# Antibody swaps against a Bacteroidota/Chlorobiota response regulator

The target is a response regulator from the Bacteroidota/Chlorobiota group: MSKILIAEDEVLMLKALEFKLKKDGYQVDVAADGRQAMEKVKSNTYDLILTDIMMPFVGGMEILSYIKNDPIKKSTPVLLISAVGLENVVLEGFHLGADDFIYKPFNLNELSVRIKRYIKQNVF

The starting antibody Fv, with each chain numbered sequentially: VH: QVQLVQSGAEVKKPGASVKVSCKASGYIFGIPLIHWVRQAPGQGLEWMGRIALQIGSTKYAPRLQDRVTMTRDTSTSTVYMELSSLRSEDTAVYYCARLLNGRRYASDVWGQGTTVTVSS VL: DVVMTQSPLSLPVTLGQPASISCKSSQSLVGSYGVTYLNWFQQRPGQSPRRLIYKASDRSSGVPDRFSGSGSGTDFTLKISRVEAEDVGVYYCMQDPPSTSTFGQGTRLEIK

Here is the predicted structure of the unmutated complex.
């Protein structure tokens, strides 16, 4: 059973994401801000991390940087959620090693398909 | 396997435009950054620009920004590079390339190159 | 515009001996999150380029460990610990930040 971290500071969106991904059959941890998210990535192993770019205290770019600079964790897929299509942030994310960007508003079923592809990619 | 397949060779006159395509095949769904790089005969590599396929965001080399346009068609996983007001010094092999920096993408992918010849 | 300067431009080497190529940038290549935006490429005669090194020191998949990259800020080095016949070609450094990118002039490696 694949384990996913969701880091999102908007409560309704966090709950919607958690509900959808649990229903899809994933084990799901949640973080309501970047400090919680950073604590969890340091103390746990995940098969995929879904994080908003803009969060209190620690943003998604800092979490991405931590993961992708860690010799063991850098193979973990990191998908960034953006409320606004900021080209310079997106490009910096790709250079840091982000696996995908998801722009708000997004379809939960489409997100589920994208997540499945990134998790299953290591099977083949 | 991921491959970038480019359109065929072109012969153009000075002042014309050329549009080269670069199609990703065997492509696993994701957001590639596609770079365009050219190489004149006997010369080094020249970066022309890049495009983010999913969002269409572009950056161009300052020397070329008035003549180059990059576009994409996400439905066919294809990017295009168009160079206008062609000159003889634009004769080159034009490459597209995916240069991503994740462990998942540590292997770069290059198109086969497209020869563009500008002659009177 | 960031200028990338390579030296030497021509590098004759004896098989089995080490080789070293220098690349200097006109500006620091370290980004906001501590990543160094420096790539090294190899182009064998008649072939498309191939990336050897990214992030200044990380080898791309399938690149032999005799290739190593080092350096910081503005000064970078590609080393080949033991040159083999298949290493003949032209080597380029490239600065590759989120903005615009630039190649160095190239270094032609030849076997004596």
């Amino acid at each position: 059973m694949s384990k996913i971290l969701i880091a999102e500071d908007e409560v309704l969106m966090l709950k919607a994401l958690e509900f959808k991904l649990k229903k899809d059959g994933y084990q799901v941890d949640v973080a309501a801000d970047g400090r919680q998210a950073m604590e969890k990535v340091k103390s746990n192993t995940y098969d995929l991390i879904l994080t908003d770019i803009m969060m209190p205290f620690v943003g998604g770019m800092e979490i991405l940087s931590y993961i992708k600079n860690d010799p063991i964790k850098k193979s973990t897929p990191v998908l960034l959620i953006s409320a606004v299509g900021l080209e310079n942030v997106v490009l910096e994310g790709f250079h840091l090693g982000a696996d995908d960007f998801i722009y708000k508003p997004f379809n939960l079923n489409e997100l589920s398909v994208r997540i499945k592809r990134y998790i299953k990619q290591n099977v083949f | 396997q991921v491959q970038l397949v480019q359109s065929g060779a072109e012969v153009k006159k000075p002042g014309a435009s050329v549009k080269v395509s670069c199609k990703a095949s065997g492509y696993i769904f994701g957001i590639p950054l596609i770079h365009w790089v050219r190489q004149a005969p006997g010369q080094g590599l020249e970066w022309m620009g890049r495009i983010a396929l999913q969002i269409g965001s572009t950056k161009y080399a300052p020397r070329l920004q008035d003549r180059v346009t990059m576009t994409r068609d996400t439905s066919t996983s294809t990017v295009y590079m168009e160079l206008s007001s062609l000159r003889s010094e634009d004769t080159a092999v034009y490459y597209c390339a995916r240069l991503l920096n994740g462990r998942r993408y540590a292997s770069d992918v290059w198109g086969q190159g497209t020869t563009v010849t500008v002659s009177s | 515009d960031v200028v990338m300067t390579q030296s030497p431009l021509s590098l004759p080497v004896t098989l089995g001996q080490p080789a070293s190529i220098s690349c200097k940038s006109s500006q620091s290549l370290v980004g906001s999150y501590g990543v160094t935006y420096l790539n090294w490429f190899q182009q064998r005669p008649g072939q498309s380029p191939r990336r050897l090194i990214y992030k200044a020191s990380d080898r791309s998949s399938g690149v032999p460990d005799r290739f190593s990259g080092s350096g910081s800020g503005t000064d970078f080095t590609l080393k080949i610990s033991r040159v083999e016949a298949e290493d003949v070609g032209v080597y380029y450094c490239m600065q590759d930040p989120p903005s615009t990118s630039t190649f160095g002039q190239g270094t032609r490696l030849e076997i004596k």

Every structure and every verdict on binding here comes from computation, with no laboratory measurement behind it.

## 1. What do heavy I28T and Q54R do together?

Prediction: Binding is about as likely as before, so the starting design remains the incumbent, the best so far.

In CDR-H2, heavy Gln54 only grazes target Phe101. Arginine rests against that ring and forms a salt bridge with target Asp100, but it also approaches the positive target Arg114, so attraction and repulsion may cancel. In CDR-H1, Thr28 gains a faint touch on target Gln121, while Ile31 loses its packing and Pro32 takes over the contact with target Phe94.

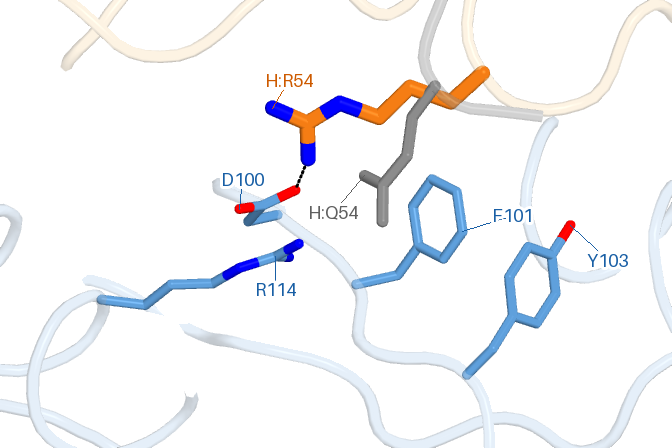
Heavy Q54R, with the old side chain in gray, the new one in orange, and target Asp100, Phe101, Tyr103 and Arg114 in blue. Only one of the repeated predictions is pictured each time, with dashes for its possible hydrogen bonds; the discussion ignores those that don't recur across predictions.

## 2. How does heavy L33T fare?

Prediction: The swap is expected to hurt, and the incumbent stays.

Heavy Leu33, in CDR-H1, lies against target Phe94. With threonine, the model cannot place the antibody reliably, so the new contacts are unknown. A shorter, more polar side chain plausibly covers this aromatic surface less well.

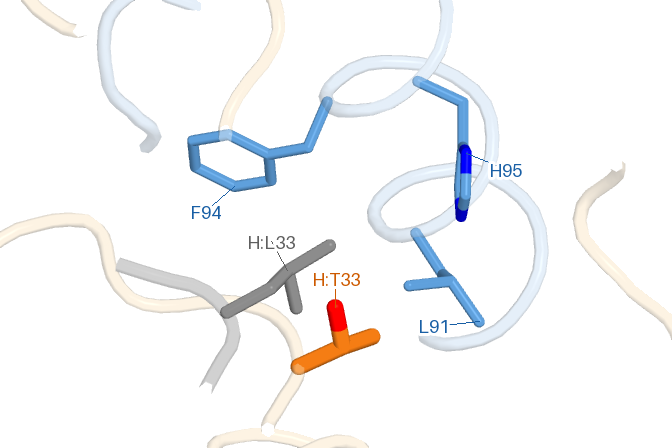
Heavy L33T beside target Leu91, Phe94 and His95.

## 3. What follows from heavy R103V?

Prediction: This candidate is more likely to bind, by the model, and becomes the incumbent.

Heavy Arg103, in CDR-H3, leans on target Lys74 and Ser75, bringing its positive charge close to the lysine's. Neutral valine keeps the contact with Lys74, which suggests that relief from repulsion is the benefit. Heavy Tyr105 also gains a hydrogen bond to target Tyr118.

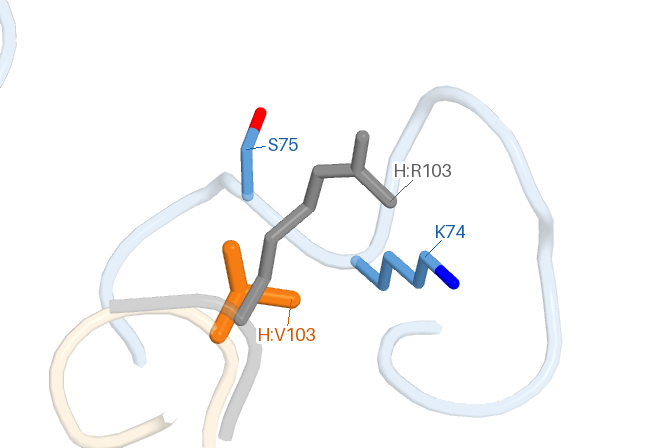
Heavy R103V with target Lys74 and Ser75.

## 4. What does light D96R do?

Prediction: Binding becomes less likely, and the swap is dropped.

At this CDR-L3 position, aspartate and arginine both merely brush target His95, so direct contacts explain little. Elsewhere, heavy Arg104 gains a hydrogen bond to the backbone of target Tyr118, but heavy Ile55, heavy Tyr105 and light Pro98 lose contacts with target Phe101, Tyr118 and Glu92, respectively. Arginine's bulk or charge may shift how the loops sit.

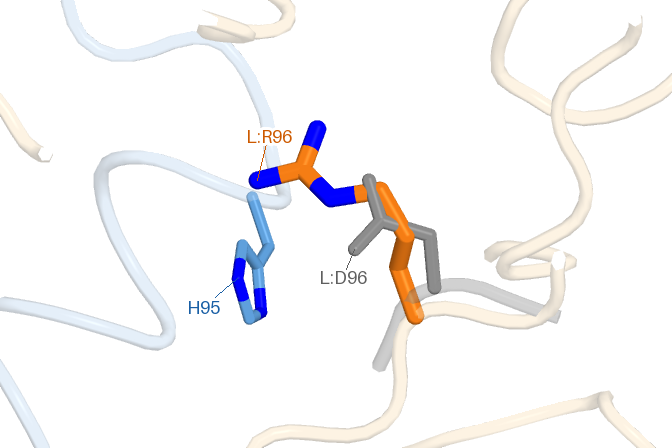
Light D96R next to target His95.

## 5. How does light S32Q compare?

Prediction: The model sees little difference, so serine stays.

Light Ser32, in CDR-L1, hardly reaches target Glu92, whereas the longer glutamine hydrogen-bonds to it. Meanwhile heavy Arg104 and Tyr105 lose their hydrogen bonds to target Asn122 and Tyr118, possibly offsetting the gain.

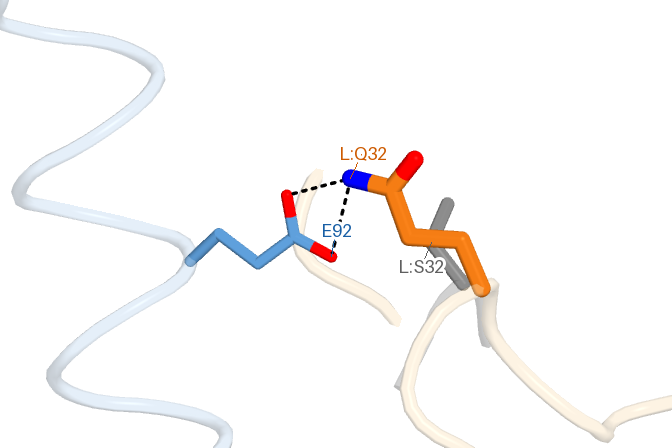
Light S32Q near target Glu92.

## 6. What happens with heavy Y27L and L100R?

Prediction: The pair is expected to help, and both swaps carry forward.

In CDR-H3, Leu100 only skims target Phe94, while arginine hydrogen-bonds to the backbone of target Asp99. Its long side chain, tipped with hydrogen-bond donors, suits the exposed carbonyls of a loop. In CDR-H1, Tyr27's packing against target Arg117 gives way to a glancing contact between Leu27 and target Gln121.

The light chain gains contacts too, including a hydrogen bond from Tyr37 to target Glu92, while heavy Ile55 and Arg104 lose some. Arg100 offers a plausible explanation, but neither swap is tested alone.

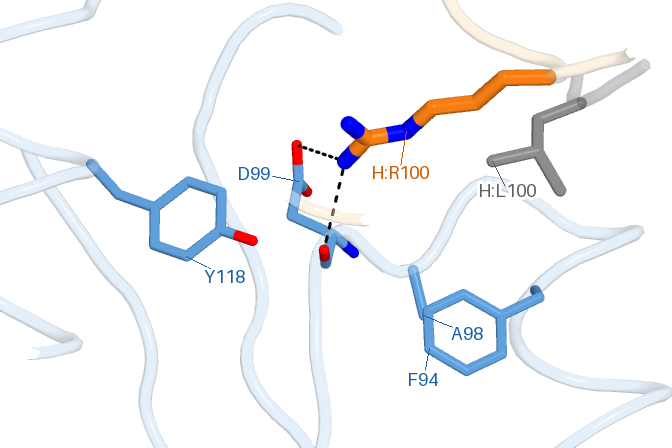
Heavy L100R among target Phe94, Ala98, Asp99 and Tyr118.

## 7. What is the effect of heavy A52L?

Prediction: The candidate is about level with the incumbent and is set aside.

Heavy Ala52, in CDR-H2, has no lasting contact with the target. Leucine reaches target Leu91, a reasonable hydrophobic pairing, yet the extra contact brings no clear computed advantage.

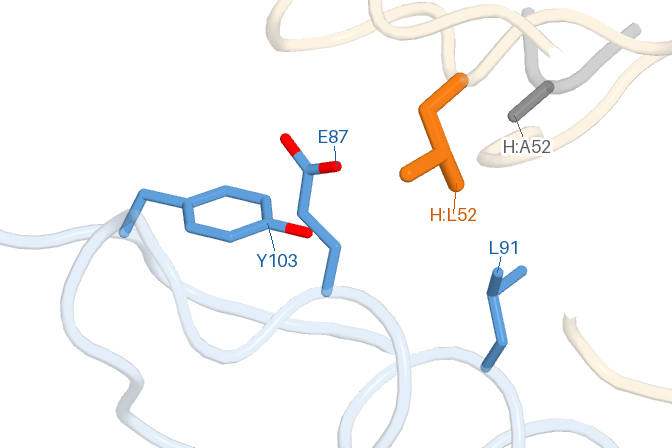
Heavy A52L with target Glu87, Leu91 and Tyr103.

## 8. How does the model judge heavy L27S?

Prediction: It is expected neither to help nor to hurt, and Leu27 remains.

Leucine's faint contact with target Gln121 disappears with serine. That a small polar residue does about as well suggests that heavy Leu27 contributes little directly.

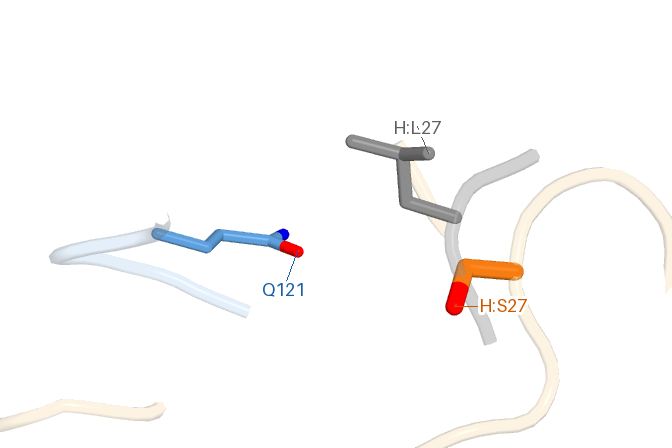
Heavy L27S near target Gln121.

## 9. What comes of heavy G102N?

Prediction: By the model, binding is more likely, making this the new incumbent.

Heavy Gly102, in CDR-H3, makes no consistent contact. Asparagine settles against target Gly97 and hydrogen-bonds to its backbone and to target Asp99. A short amide, able to donate and accept hydrogen bonds, appears well matched to this target loop. Light Tyr33 also gains contact with target Glu62, although light Asp96 loses its backbone hydrogen bond to target His95 and light Pro98 leaves target Leu91.

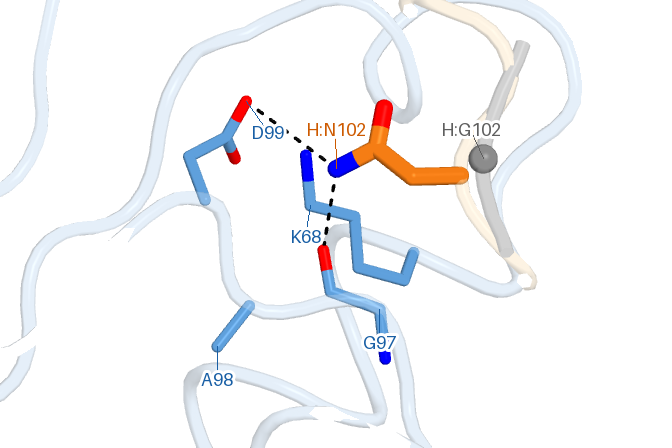
Heavy G102N among target Lys68, Gly97, Ala98 and Asp99.

## 10. How do heavy R100L and light P97N fare together?

Prediction: They are expected to hurt, so neither is kept.

In the incumbent, heavy Arg100 hydrogen-bonds to the backbone of target Ala98 and Asp99. Leucine's side chain cannot do so and finds no stable contact. In CDR-L3, Pro97's backbone hydrogen bond to target His95 fades to a slight touch with asparagine. Light Asp96 gains a backbone bond to that histidine, while light Pro98 loses its packing there. The result fits a useful role for Arg100, but either swap could be responsible.

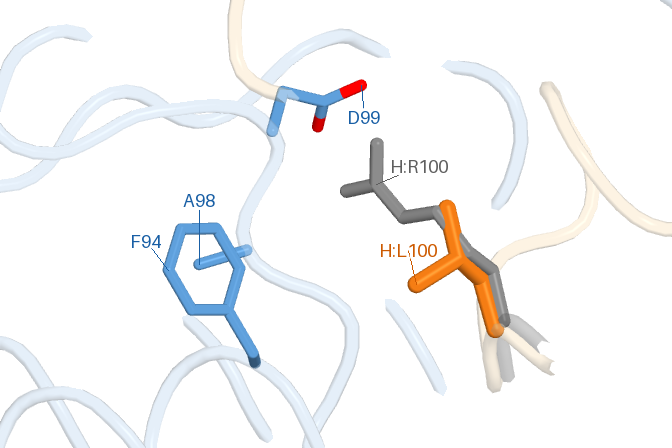
Heavy R100L with target Phe94, Ala98 and Asp99.

## 11. What does light D96A do?

Prediction: The likelihood of binding is essentially unchanged, and Asp96 stays.

Alanine, like aspartate, only grazes target His95. The negative charge therefore seems dispensable, and the earlier setback with light D96R more probably reflects what arginine adds than what aspartate provides.

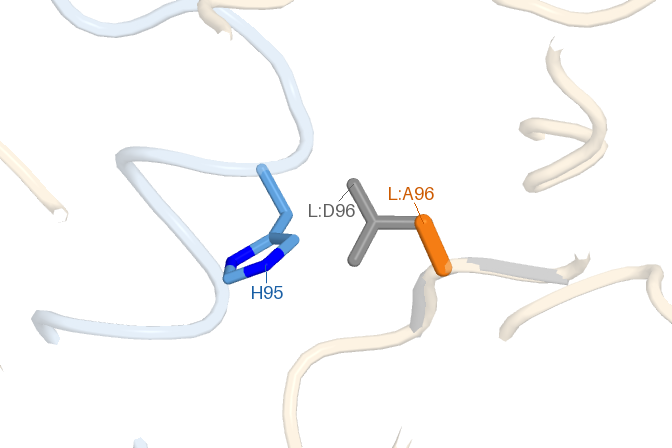
Light D96A beside target His95.

## 12. How does heavy Y105F compare?

Prediction: It roughly ties with the incumbent, which holds its place.

Heavy Tyr105, in CDR-H3, makes marginal contact with target Asp99 and Tyr118. Phenylalanine, lacking the hydroxyl, sits against Tyr118, and heavy Leu33 picks up target Leu91. Either ring seems acceptable in this design.

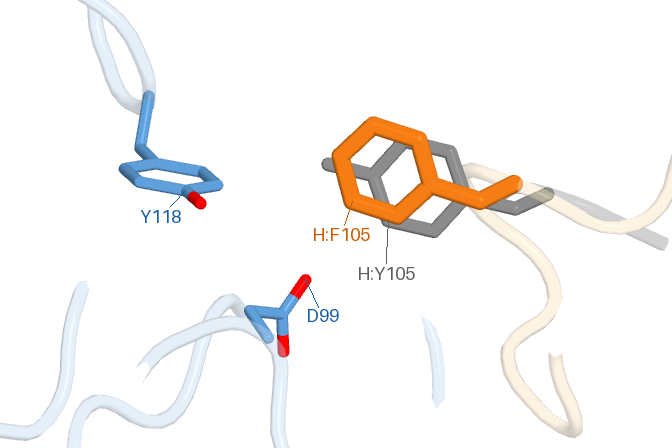
Heavy Y105F near target Asp99 and Tyr118.

## 13. What happens with heavy V103H and light Y33M?

Prediction: This candidate is less likely to bind, by the model, and is discarded.

Heavy Val103 now contacts target Lys74 and Ser75, while histidine keeps only Lys74. In CDR-L1, Tyr33 spreads across target Met61, Glu62, Glu92 and Leu96, with a backbone hydrogen bond to target Ser65. Methionine preserves all of this except the Glu92 contact. A broad ring may fill this helical surface better than a flexible chain, but the cost cannot be assigned to either swap.

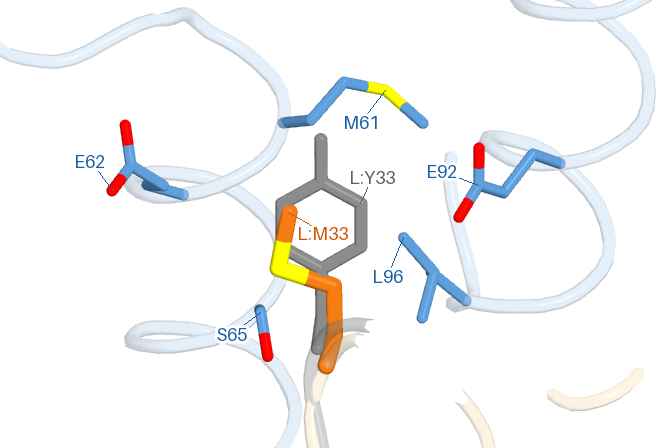
Light Y33M among target Met61, Glu62, Ser65, Glu92 and Leu96.

## 14. What follows from heavy P32I and N102I?

Prediction: Together they make binding less likely, and the incumbent stands.

At heavy position 102, isoleucine still rests on target Gly97 but cannot make asparagine's hydrogen bonds. Heavy Arg100 also loses its bond to target Ala98, and heavy Arg104 its salt bridge to target Asp99, though heavy Leu33 gains contact with target Phe94. Disruption of this polar network is a likely cause. Neither residue at heavy position 32 holds a target contact, but removing proline could still alter CDR-H1.

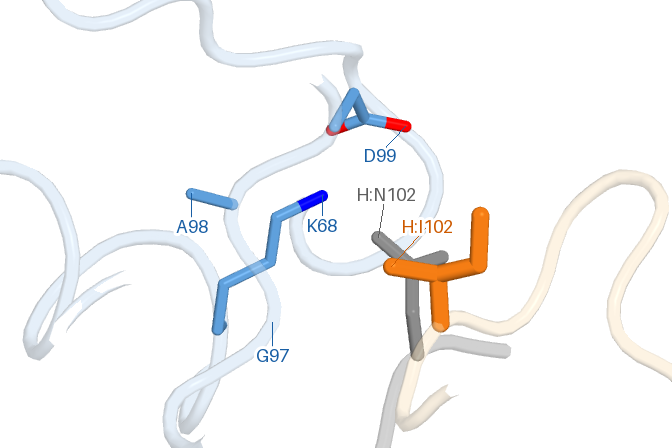
Heavy N102I with target Lys68, Gly97, Ala98 and Asp99.

## 15. What is the effect of heavy R50E?

Prediction: No real change is expected, and the swap is not adopted.

Heavy Arg50, in CDR-H2, scarcely meets target Leu91. Glutamate hydrogen-bonds to target His95, and heavy Leu33 and Lys59 gain contacts along the same helix. However, light Pro97 loses its backbone bond to His95, so the interface may simply be trading contacts.

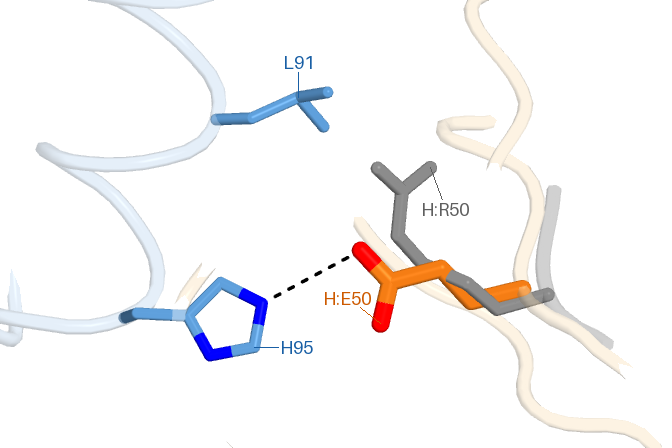
Heavy R50E beside target Leu91 and His95.

## What does this target want from a binder?

The best design is candidate 9, carrying heavy Y27L, L100R, G102N and R103V. By the model, it is far more likely to bind than the start, and its interface is predicted with confidence.

Its sequence: VH: QVQLVQSGAEVKKPGASVKVSCKASGLIFGIPLIHWVRQAPGQGLEWMGRIALQIGSTKYAPRLQDRVTMTRDTSTSTVYMELSSLRSEDTAVYYCARLRNNVRYASDVWGQGTTVTVSS VL: DVVMTQSPLSLPVTLGQPASISCKSSQSLVGSYGVTYLNWFQQRPGQSPRRLIYKASDRSSGVPDRFSGSGSGTDFTLKISRVEAEDVGVYYCMQDPPSTSTFGQGTRLEIK

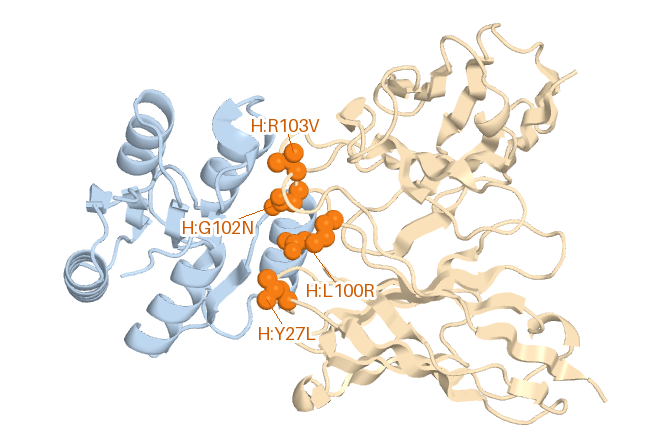
The whole final complex, with the target in pale blue, the binder in pale orange and side chains that differ from the start as orange spheres.

The predictions favor a CDR-H3 that hydrogen-bonds along target His95 to Asp99. Heavy Arg100, Asn101 and Asn102 engage the backbone there, and Arg104 pairs with Asp99. The clearest single-swap gains come from a short amide at heavy 102 and a compact neutral residue at heavy 103, beside target Lys74.

Around that loop, the favored design keeps hydrophobic and aromatic side chains: heavy Phe29 on target Arg117, heavy Ile55 on target Leu91 and Tyr103, and light Tyr33 and Val35 on target Leu96. Light Tyr37, Pro97 and Pro98 gather around target His95.

The model disfavors arginine at heavy 103 or light 96, and threonine in place of heavy Leu33. It also argues against hydrophobic replacements for heavy Arg100 and Asn102, and methionine for light Tyr33, though that evidence comes from paired swaps. An added contact, as at heavy 50, heavy 52 or light 32, is not by itself enough to improve predicted binding.